# Reading an Interface: A Small Helical Binder on a Flavin Reductase-Like Domain

The target is a flavin reductase-like domain-containing protein from Acholeplasmataceae, and the binder is a minibinder of 87 residues. Both are numbered from the first residue shown.

Target sequence: MNEKNKKTYFLNQTNGLLTAGTIDNFNTMTIGWCHYGYVFSVETIIVYVRKSRYTFDFISKNDYFTVSFYNDEYKKDLNYLGTKSGRDEDKVAKTSLTPVKYFDSVSFKEAEATFYLKKIYQGEIFEDQLLSPLKEKYFIEDDNHYLFIGQVIEK

Starting binder sequence: MKYTYEEAKKDLENLFEKYGFDENNMEDYQILAIKGFKKYGLSRELKSKQFDLVHEEYDKDDDADLFLPTFMDVTAKFLVKKYKEQQ

The two are predicted to dock like this:
Amino acid sequence: MNEKNKKTYFLNQTNGLLTAGTIDNFNTMTIGWCHYGYVFSVETIIVYVRKSRYTFDFISKNDYFTVSFYNDEYKKDLNYLGTKSGRDEDKVAKTSLTPVKYFDSVSFKEAEATFYLKKIYQGEIFEDQLLSPLKEKYFIEDDNHYLFIGQVIEK
Amino acid sequence: MKYTYEEAKKDLENLFEKYGFDENNMEDYQILAIKGFKKYGLSRELKSKQFDLVHEEYDKDDDADLFLPTFMDVTAKFLVKKYKEQQ
């Protein structure tokens, strides 16, 4: 896939997988909110993770993470990974996805594209800073999203 | 007094419409489930079992494209069942 095609995932709001940890201790979750761009004069991807999600524990403690995208045949797997918690089960084992080591992180054999990201910033998104009625929708029970900025290392 | 599938489904549809949920966003399904449980005085801890049932039903149709219809049907039935058990 050429570089132009890979940016289409972000423009089309394509669901992908956020994965953090090492091959022997990782977690993954489906994400729809993902931004590609440039900040601090480097190529970056920004992801958003609710503090209550199991993947939060992994992306918070690791220097690297991946964002990966899949063709439509894996849609049911992504729906599963986006609605079930790895805190309660080995949820990846219930999918058709095969974890593989990807540099110091993890991706999946079935990925159409994988971005290898070095975490360069994390910050909590506070309810009083969301200047929109959207906060009524997305802020529940003091369970805020954090944003994480990853510098693109490999794509 | 009964609490019916039709009433539960309508409640979920009203929540979906009120908040403008995105049927392609998995976070939105989790939020919708949590708001539905809250409306019925049910613990959000039931979410894991509720999504087990949604996926079980969704997986029966290999050709199913949309998640939302199955989510609405199964979740409405789940709300009714659990609400009645609480009474």

Structures and outcomes alike are computed, not measured: each effect reported here rests on how a structure prediction model rated the modelled interface. Whether any of these designs really binds is unknown.

The site on the target is rich in charge. Lysines K75, K76, K84 and K137 and arginines R50 and R53 supply positive charge, while E136 and E141 are acidic. Between them lie N79, Y80, G82 and T83, a more neutral patch.

The starting binder met this surface mainly with two helices. On helix 2, M26 packed against N79, G82 and T83, E27 paired with R50 and R53, and D28 paired with K137. On helix 3, D52 formed a salt bridge with K84, F51 packed on T83, and H55 packed on N79, Y80 and K84 while hydrogen bonding to T83. The loop before helix 2 lay near K137, and the loop after helix 3 near K75 and K76.

In each round, one or more changes were made to the best design so far, called the template.

## 1. Positions 21, 64 and 67

The starting design was the first template. The changes were F to L at position 21, A to K at position 64 and F to S at position 67. In the template, F21 packed on the target's K137 and F67 on N79, while A64 only grazed K76.

Under these three changes, predicted affinity for the target went down sharply, and the template stayed as it was. The model found no dependable placement for the new binder, so its contacts cannot be read. Two aromatic side chains were lost and a lysine was brought near target lysines; either could plausibly hurt, but the round does not separate them.

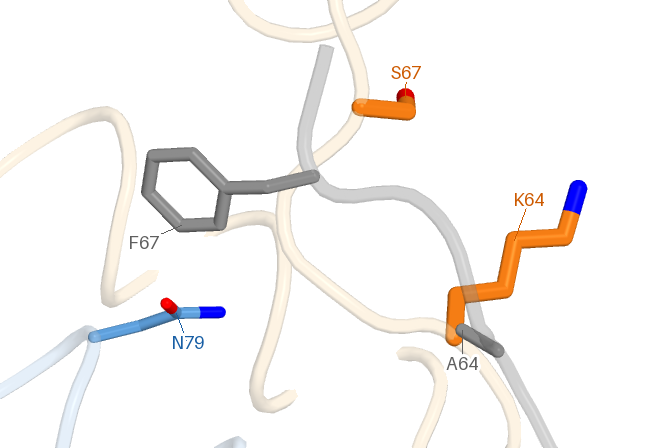
A to K at position 64 and F to S at position 67, near the target's N79, with the old side chains in gray, the new ones in orange and the target in blue. In every panel, a dashed line is a polar contact in that particular model; the description keeps to bonds found in a majority of the models.

## 2. Positions 34, 51, 59 and 62

Four changes came together: I to S at position 34, F to L at position 51, D to G at position 59 and D to L at position 62. I34 had packed on the target's I140 and F51 on T83. D59 and D62 sat at the edge of the interface, close to K76 but hardly in contact.

Note on this set: predicted binding went down, again by a large margin, and the template was kept. No trustworthy pose emerged. The set removed greasy surface at position 34 and two negative charges near a lysine, a likely but unproven source of the loss.

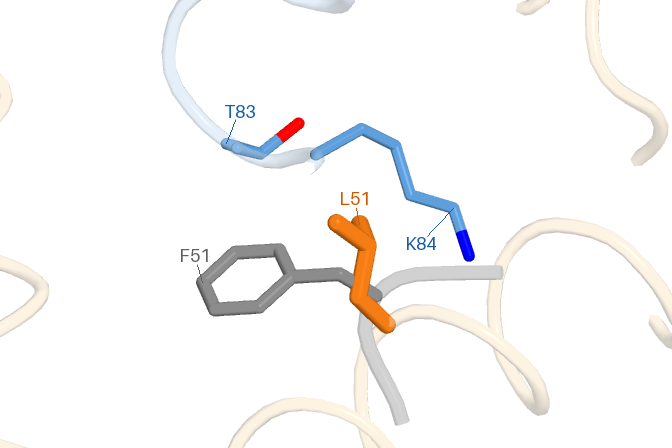
F to L at position 51, near the target's T83 and K84.

## 3. Position 30

A single change was made, Q to N at position 30 on helix 2. The side chain of Q30 hydrogen bonded to the backbone of the target's G82.

In comparison to the template, the binder carrying N30 showed no real change in predicted affinity, and the template was retained. N30 made the same hydrogen bond to the backbone of G82. Both side chains end in an amide, which probably explains why the shorter one served as well.

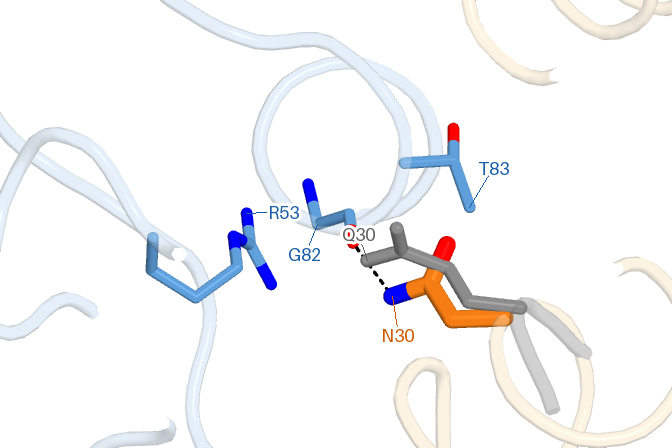
Q to N at position 30, near the target's R53, G82 and T83.

## 4. Position 61

The change was D to E at position 61, in the loop after helix 3. D61 used its backbone to hydrogen bond to the target's K76.

With E61 in place, the complex with the target was predicted to be more stable, a plain gain, and this design became the new template. The backbone hydrogen bond to K76 remained. Nearby, A64 now packed on K75 and K76, and F67 reached T83 as well, although F21 lost its packing on K137. The longer acid may place its negative charge more favorably beside the lysines, though no salt bridge was seen.

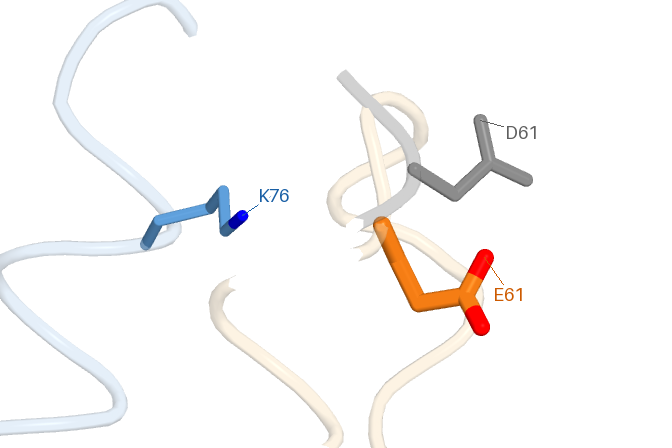
D to E at position 61, near the target's K76.

## 5. Positions 25, 44, 51 and 55

Working from the E61 template, this round combined N to F at position 25, R to F at position 44, F to H at position 51 and H to T at position 55. N25 and R44 had only light contact with the target, the first near W33 and Y138, the second near I140 and E141. F51 packed on T83, and H55 packed on Y80 and K84 with a hydrogen bond to T83.

Predicted affinity for the target after these changes was greatly reduced, so the template stood. The new binder could not be placed with confidence. Swapping H55 for the small T55 gave up an aromatic ring in the middle of helix 3, which may have contributed.

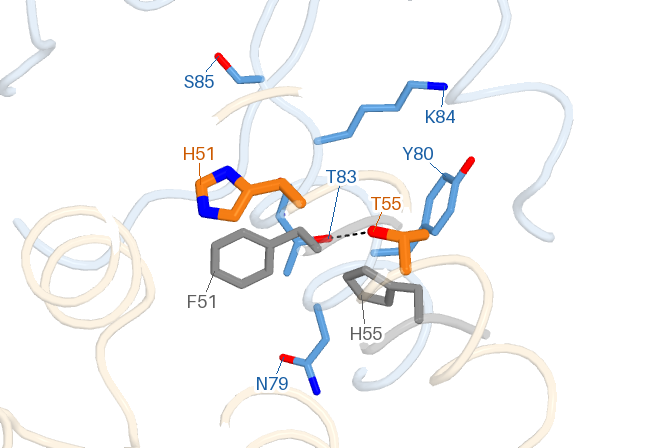
H to T at position 55 and F to H at position 51, near the target's N79, Y80, T83, K84 and S85.

## 6. Positions 27, 44 and 52

The changes were E to D at position 27, R to Y at position 44 and D to E at position 52. E27 formed salt bridges with the target's R50 and R53, D52 formed one with K84, and R44 lay loosely by I140 and E141.

With this trio, the binder's affinity for the target was predicted to fall, plainly though not drastically, and the template was unchanged. D27 held on to R50 but not R53, while Y44 and E52 had no lasting contact. Losing charge pairs on both helices is a reasonable explanation, without showing which change mattered most.

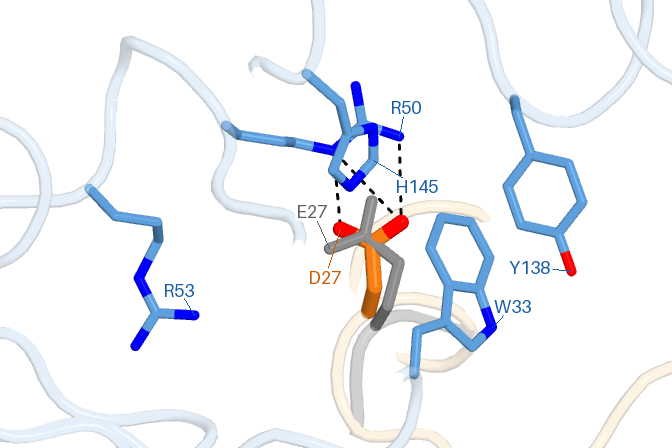
E to D at position 27, near the target's W33, R50, R53, Y138 and H145.

## 7. Positions 25, 30 and 49

Here N became D at position 25, Q became D at position 30 and K became E at position 49. N25 brushed W33 and Y138. In this template Q30 hydrogen bonded to both R53 and the backbone of G82, and K49 touched nothing on the target.

Under this combination, predicted affinity held steady, and the template was not replaced. D25 gained a hydrogen bond to W33, and D30 exchanged its two hydrogen bonds for a salt bridge with R53. E49 still had no partner. An acid facing an arginine is a sound pairing, and it may have offset the lost bond to G82.

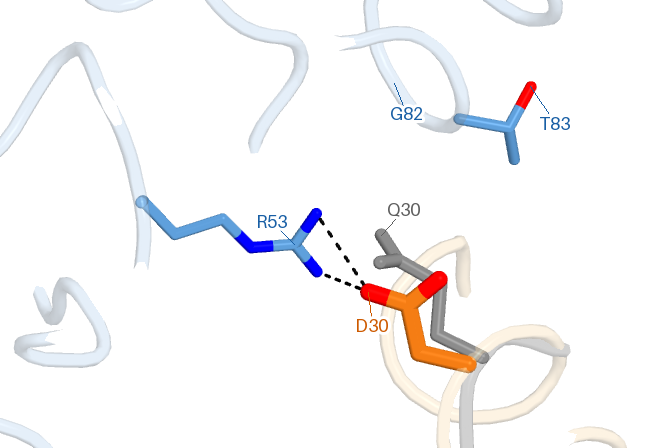
Q to D at position 30, near the target's R53, G82 and T83.

## 8. Positions 21, 25 and 47

The round joined F to W at position 21, N to E at position 25 and K to Y at position 47. F21 lightly touched the target's K137, N25 lay by W33 and Y138, and K47 sat uncomfortably close to R53, positive beside positive.

Note on these changes: predicted binding went down by a large margin, and the template remained. W21 touched K137 no more firmly than before, E25 only skimmed G32 and W33, and Y47 moved off R53 to graze S52. Elsewhere, Q30 lost its bond to G82 and S48 its backbone bond to K84. Easing the clash of charges at position 47 was evidently not enough, and the local contacts do not fully explain so large a drop.

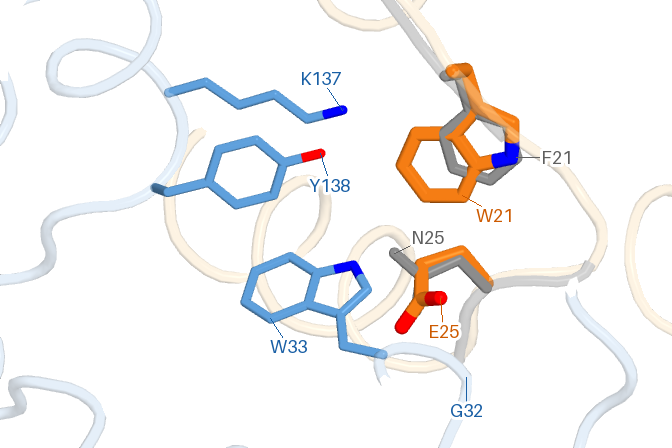
N to E at position 25 and F to W at position 21, near the target's G32, W33, K137 and Y138.

## 9. Positions 20, 25, 44 and 65

Four changes were made: G to Q at position 20, N to W at position 25, R to W at position 44 and D to E at position 65. G20 hydrogen bonded to the target's K137 through its backbone, D65 held a salt bridge with K75, and N25 and R44 made only slight contacts.

In comparison to the template, this binder showed a large loss of predicted affinity, and it was set aside. Q20 kept the backbone bond and W25 packed on Q13 and G32, but W44 found no partner and E65 lost K75. The broken salt bridge is a likely part of the cost; the new tryptophan packing did not make up for it.

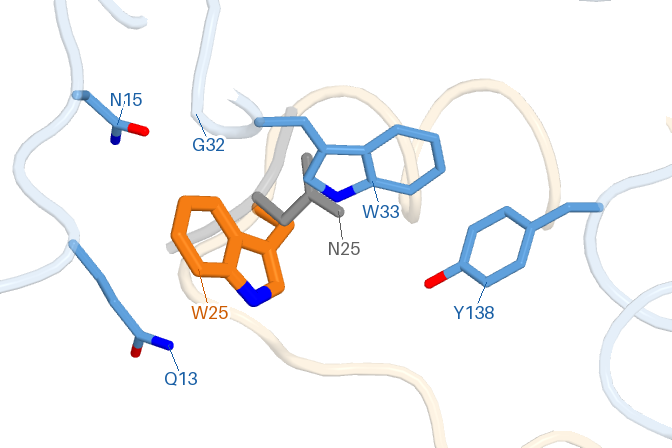
N to W at position 25, near the target's Q13, N15, G32, W33 and Y138.

## 10. Positions 27, 30, 44 and 50

The changes were E to D at position 27, Q to H at position 30, R to K at position 44 and Q to L at position 50. E27 paired with the target's R50 and R53, Q30 hydrogen bonded to R53 and the backbone of G82, R44 was near I140 and E141, and Q50 faced no target residue.

Assuming all four changes, the complex was predicted to be more stable, a plain improvement, and this binder became the new template. D27 kept both salt bridges this time. H30 packed on R53 and T83 while its side chain still bonded to the backbone of G82. K44 barely met E141, and L50 made no contact. The ring of H30 may add packing without giving up polarity, but the gain belongs to the set.

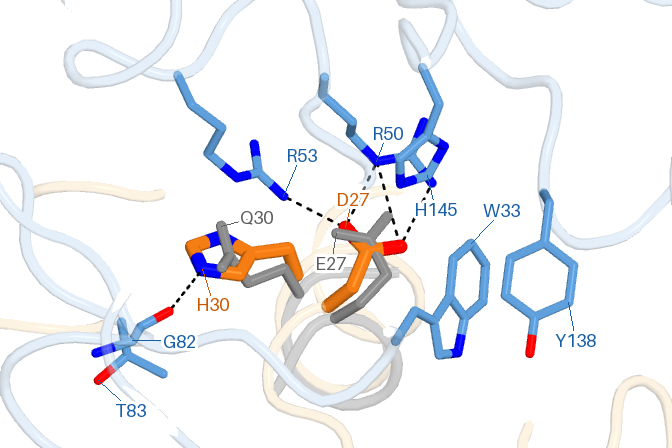
E to D at position 27 and Q to H at position 30, near the target's W33, R50, R53, G82, T83, Y138 and H145.

## 11. Positions 51, 61 and 64

On the new template, F became L at position 51, E became F at position 61 and A became G at position 64. F51 packed on the target's T83, E61 hydrogen bonded to K76 through its backbone, and A64 packed on K75 and K76.

Predicted affinity after these changes was reduced, a plain loss, and the template stayed. L51 still packed on T83 and F61 kept its backbone bond. G64 bonded to N79 through its backbone but no longer packed on the lysines, and Y58 lost its backbone bond to K76. Removing the negative charge at position 61, beside lysines, may have been costly.

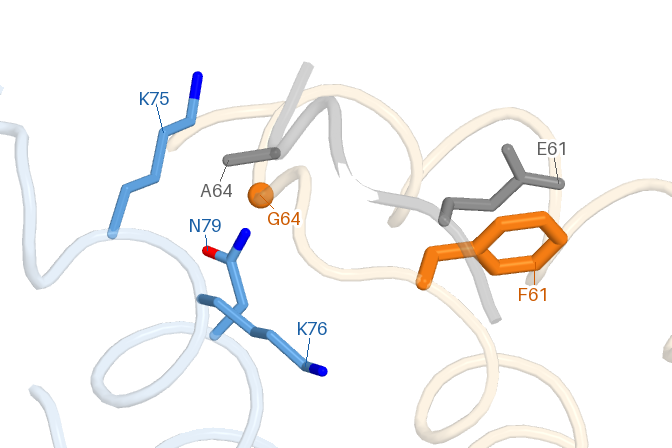
A to G at position 64 and E to F at position 61, near the target's K75, K76 and N79.

## 12. Positions 26, 35, 51 and 61

This set held M to K at position 26, K to S at position 35, F to L at position 51 and E to R at position 61. M26 packed on the target's T30, N79 and G82. K35 packed on K137 and bonded to the backbone of E136, while F51 and E61 met T83 and K76 as before.

With these four changes, the binder's affinity was predicted to fall steeply, and the template was kept. K26 preserved the packing and added a hydrogen bond to N79, and L51 stayed on T83. S35, however, lost both of K35's contacts, and R61 lost K76. Placing a positive side chain at position 61 among lysines probably invited repulsion.

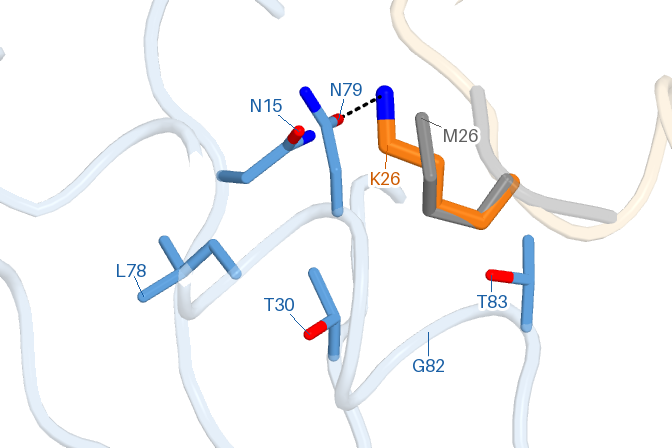
M to K at position 26, near the target's N15, T30, L78, N79, G82 and T83.

## 13. Positions 51, 52 and 64

The changes were F to L at position 51, D to F at position 52 and A to G at position 64. F51 packed on the target's T83, D52 formed a salt bridge with K84, and A64 packed on K75 and K76.

Under this trio, predicted affinity went down by a large margin, leaving the template in place. L51 and F52 made only faint contact with T83 and K84. G64 again traded its packing for a backbone hydrogen bond to N79. F52 cannot pair with a lysine as an acid does, which likely accounts for some of the damage.

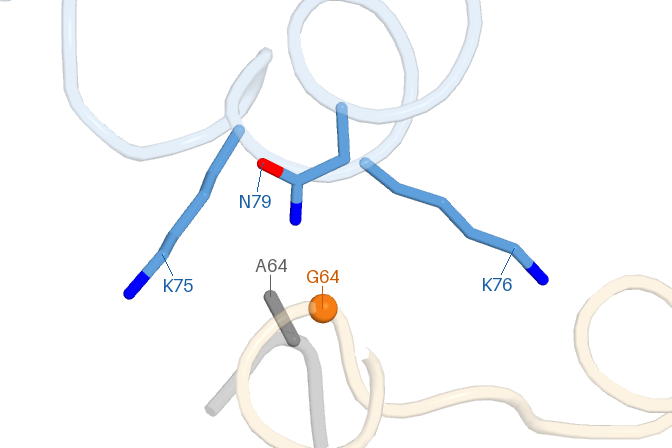
A to G at position 64, near the target's K75, K76 and N79.

## 14. Position 55

One change was tested alone: H to W at position 55 on helix 3. H55 packed on the target's Y80 and K84 and hydrogen bonded to T83.

Note on W55: predicted binding went down, a plain loss, and the template was retained. W55 kept every one of those contacts and added packing on K76 and N79. The contacts therefore do not explain the result; the larger ring may simply fit less comfortably there.

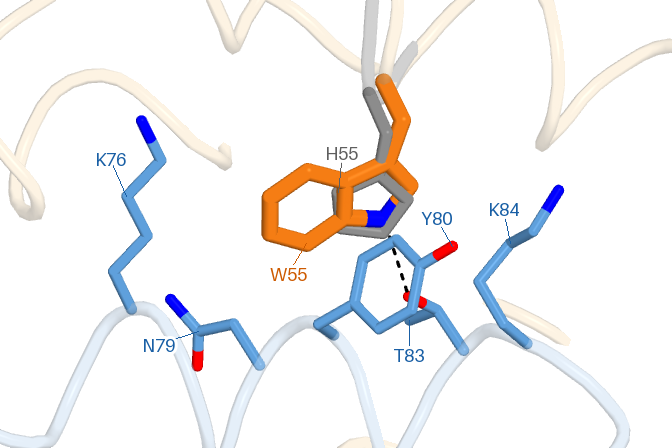
H to W at position 55, near the target's K76, N79, Y80, T83 and K84.

## 15. Positions 19, 44 and 55

The round brought together Y to R at position 19, K to E at position 44 and H to Y at position 55. Y19 packed on the target's E136 and K137, K44 barely met E141, and H55 made the contacts just described.

In comparison to the template, this binder showed a large loss of predicted affinity and was not carried forward. R19 only brushed E136 and K137, E44 had no steady contact, and Y55 packed on Y80 alone, losing K84 and the bond to T83. An arginine near K137 and a glutamate near E141 both set like charges close together, a plausible burden.

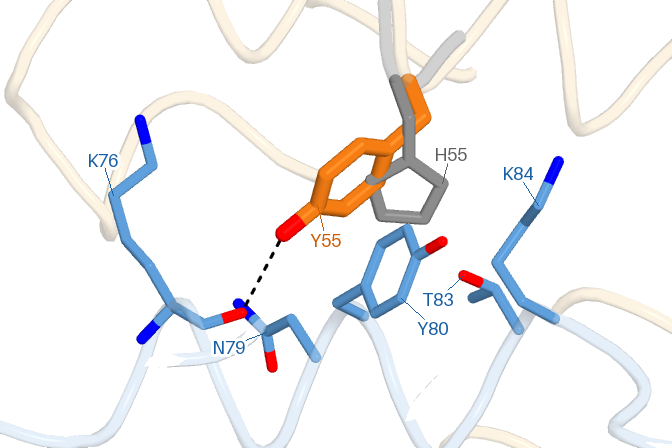
H to Y at position 55, near the target's K76, N79, Y80, T83 and K84.

## 16. Positions 26, 27 and 58

M became P at position 26, D became Y at position 27 and Y became F at position 58. M26 packed on the target's T30, N79 and G82, and D27 paired with R50 and R53. Y58 packed on K76, bonded to it through the backbone and hydrogen bonded to N79.

Predicted affinity after these changes was greatly reduced, and the template held. P26 lost N79, as did F58, which has no hydroxyl group. Y27 packed on R50, Y138 and H145 and bonded to E141, but made no salt bridge. Trading an acid for a neutral ring opposite two arginines probably hurt.

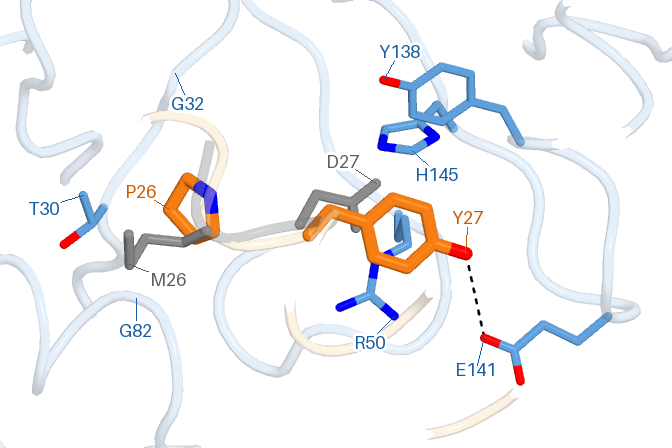
D to Y at position 27 and M to P at position 26, near the target's T30, G32, R50, G82, Y138, E141 and H145.

## 17. Positions 20, 29 and 75

The changes were G to D at position 20, Y to M at position 29 and T to A at position 75. G20 hydrogen bonded to the target's K137 through its backbone, Y29 barely reached T83, and T75 was away from the interface.

With the three changes in place, the complex was predicted to be more stable, a plain gain, and this binder became the new template. D20 kept the backbone bond; M29 and A75 touched nothing. Nearby, F21 packed on K137 and N24 hydrogen bonded to K75, while Y19 lost E136. The contacts explain the gain only in part, though an added negative charge may suit so lysine-rich a surface.

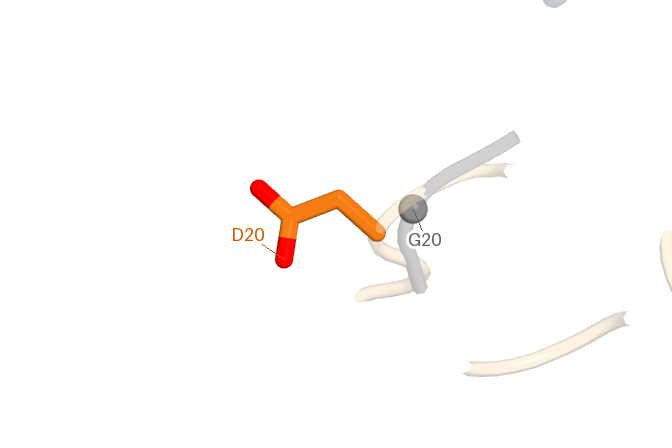
G to D at position 20, with no target residue close enough to be drawn.

## 18. Position 52

The last change stood alone: D to E at position 52 on helix 3. D52 formed a salt bridge with the target's K84, though it also lay close to the acidic E89.

Carrying E52, the binder was predicted to lose affinity for the target, a plain loss, and the template was left as it was. E52 barely touched K84. Since the charge was the same, the extra length probably suited this spot poorly.

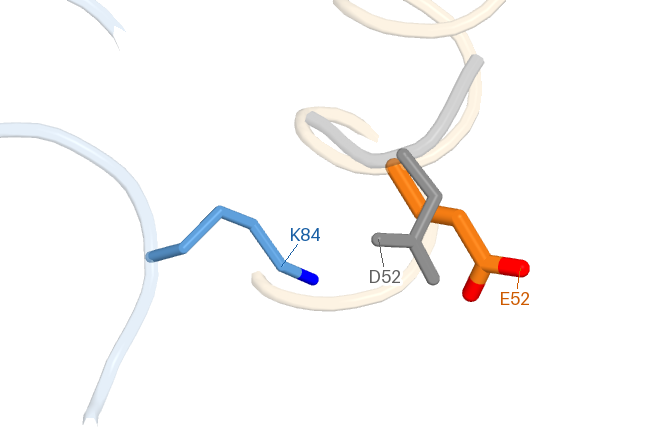
D to E at position 52, near the target's K84.

## The best design and what the target wants

The best design was the one from round 17, predicted to bind far better than the start. It carried D20, D27, H30, K44, L50, E61, M29 and A75.

Final binder sequence: MKYTYEEAKKDLENLFEKYDFDENNMDDMHILAIKGFKKYGLSKELKSKLFDLVHEEYDKEDDADLFLPTFMDVAAKFLVKKYKEQQ

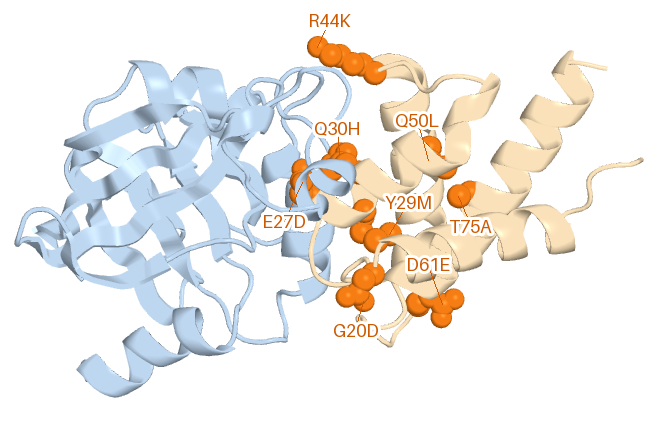
The whole final complex, with the target in pale blue, the binder in pale orange and the side chains that differ from the start as orange spheres.

The predictions favor a binder that answers this target's positive charge with well-placed acids. The firmest evidence is at two positions tested alone. Position 52 wants D, opposite K84, and not the longer E. Position 61 wants E rather than D, near K76; F and R there appeared only in losing sets. Position 27 needs an acid facing R50 and R53, and D served in the best design, though it also appeared in one losing set. D65, paired with K75, is worth keeping, with the caution that its replacement was never tested alone.

Between the charges, the surface calls for side chains that pack and hydrogen bond together. H at position 55 did better than W in a direct test, and T and Y fell in losing sets. Position 30 tolerated N and, within a set, D; H belonged to a set that gained. M26, F51, Y58 and A64 also contact this region, and every set that replaced one of them lost, but none was isolated.

What the predictions advise against is positive charge beside the target's lysines, loss of the acids that meet its lysines and arginines, and trust in added contact alone. W55 touched more of the target and was still predicted to bind less well.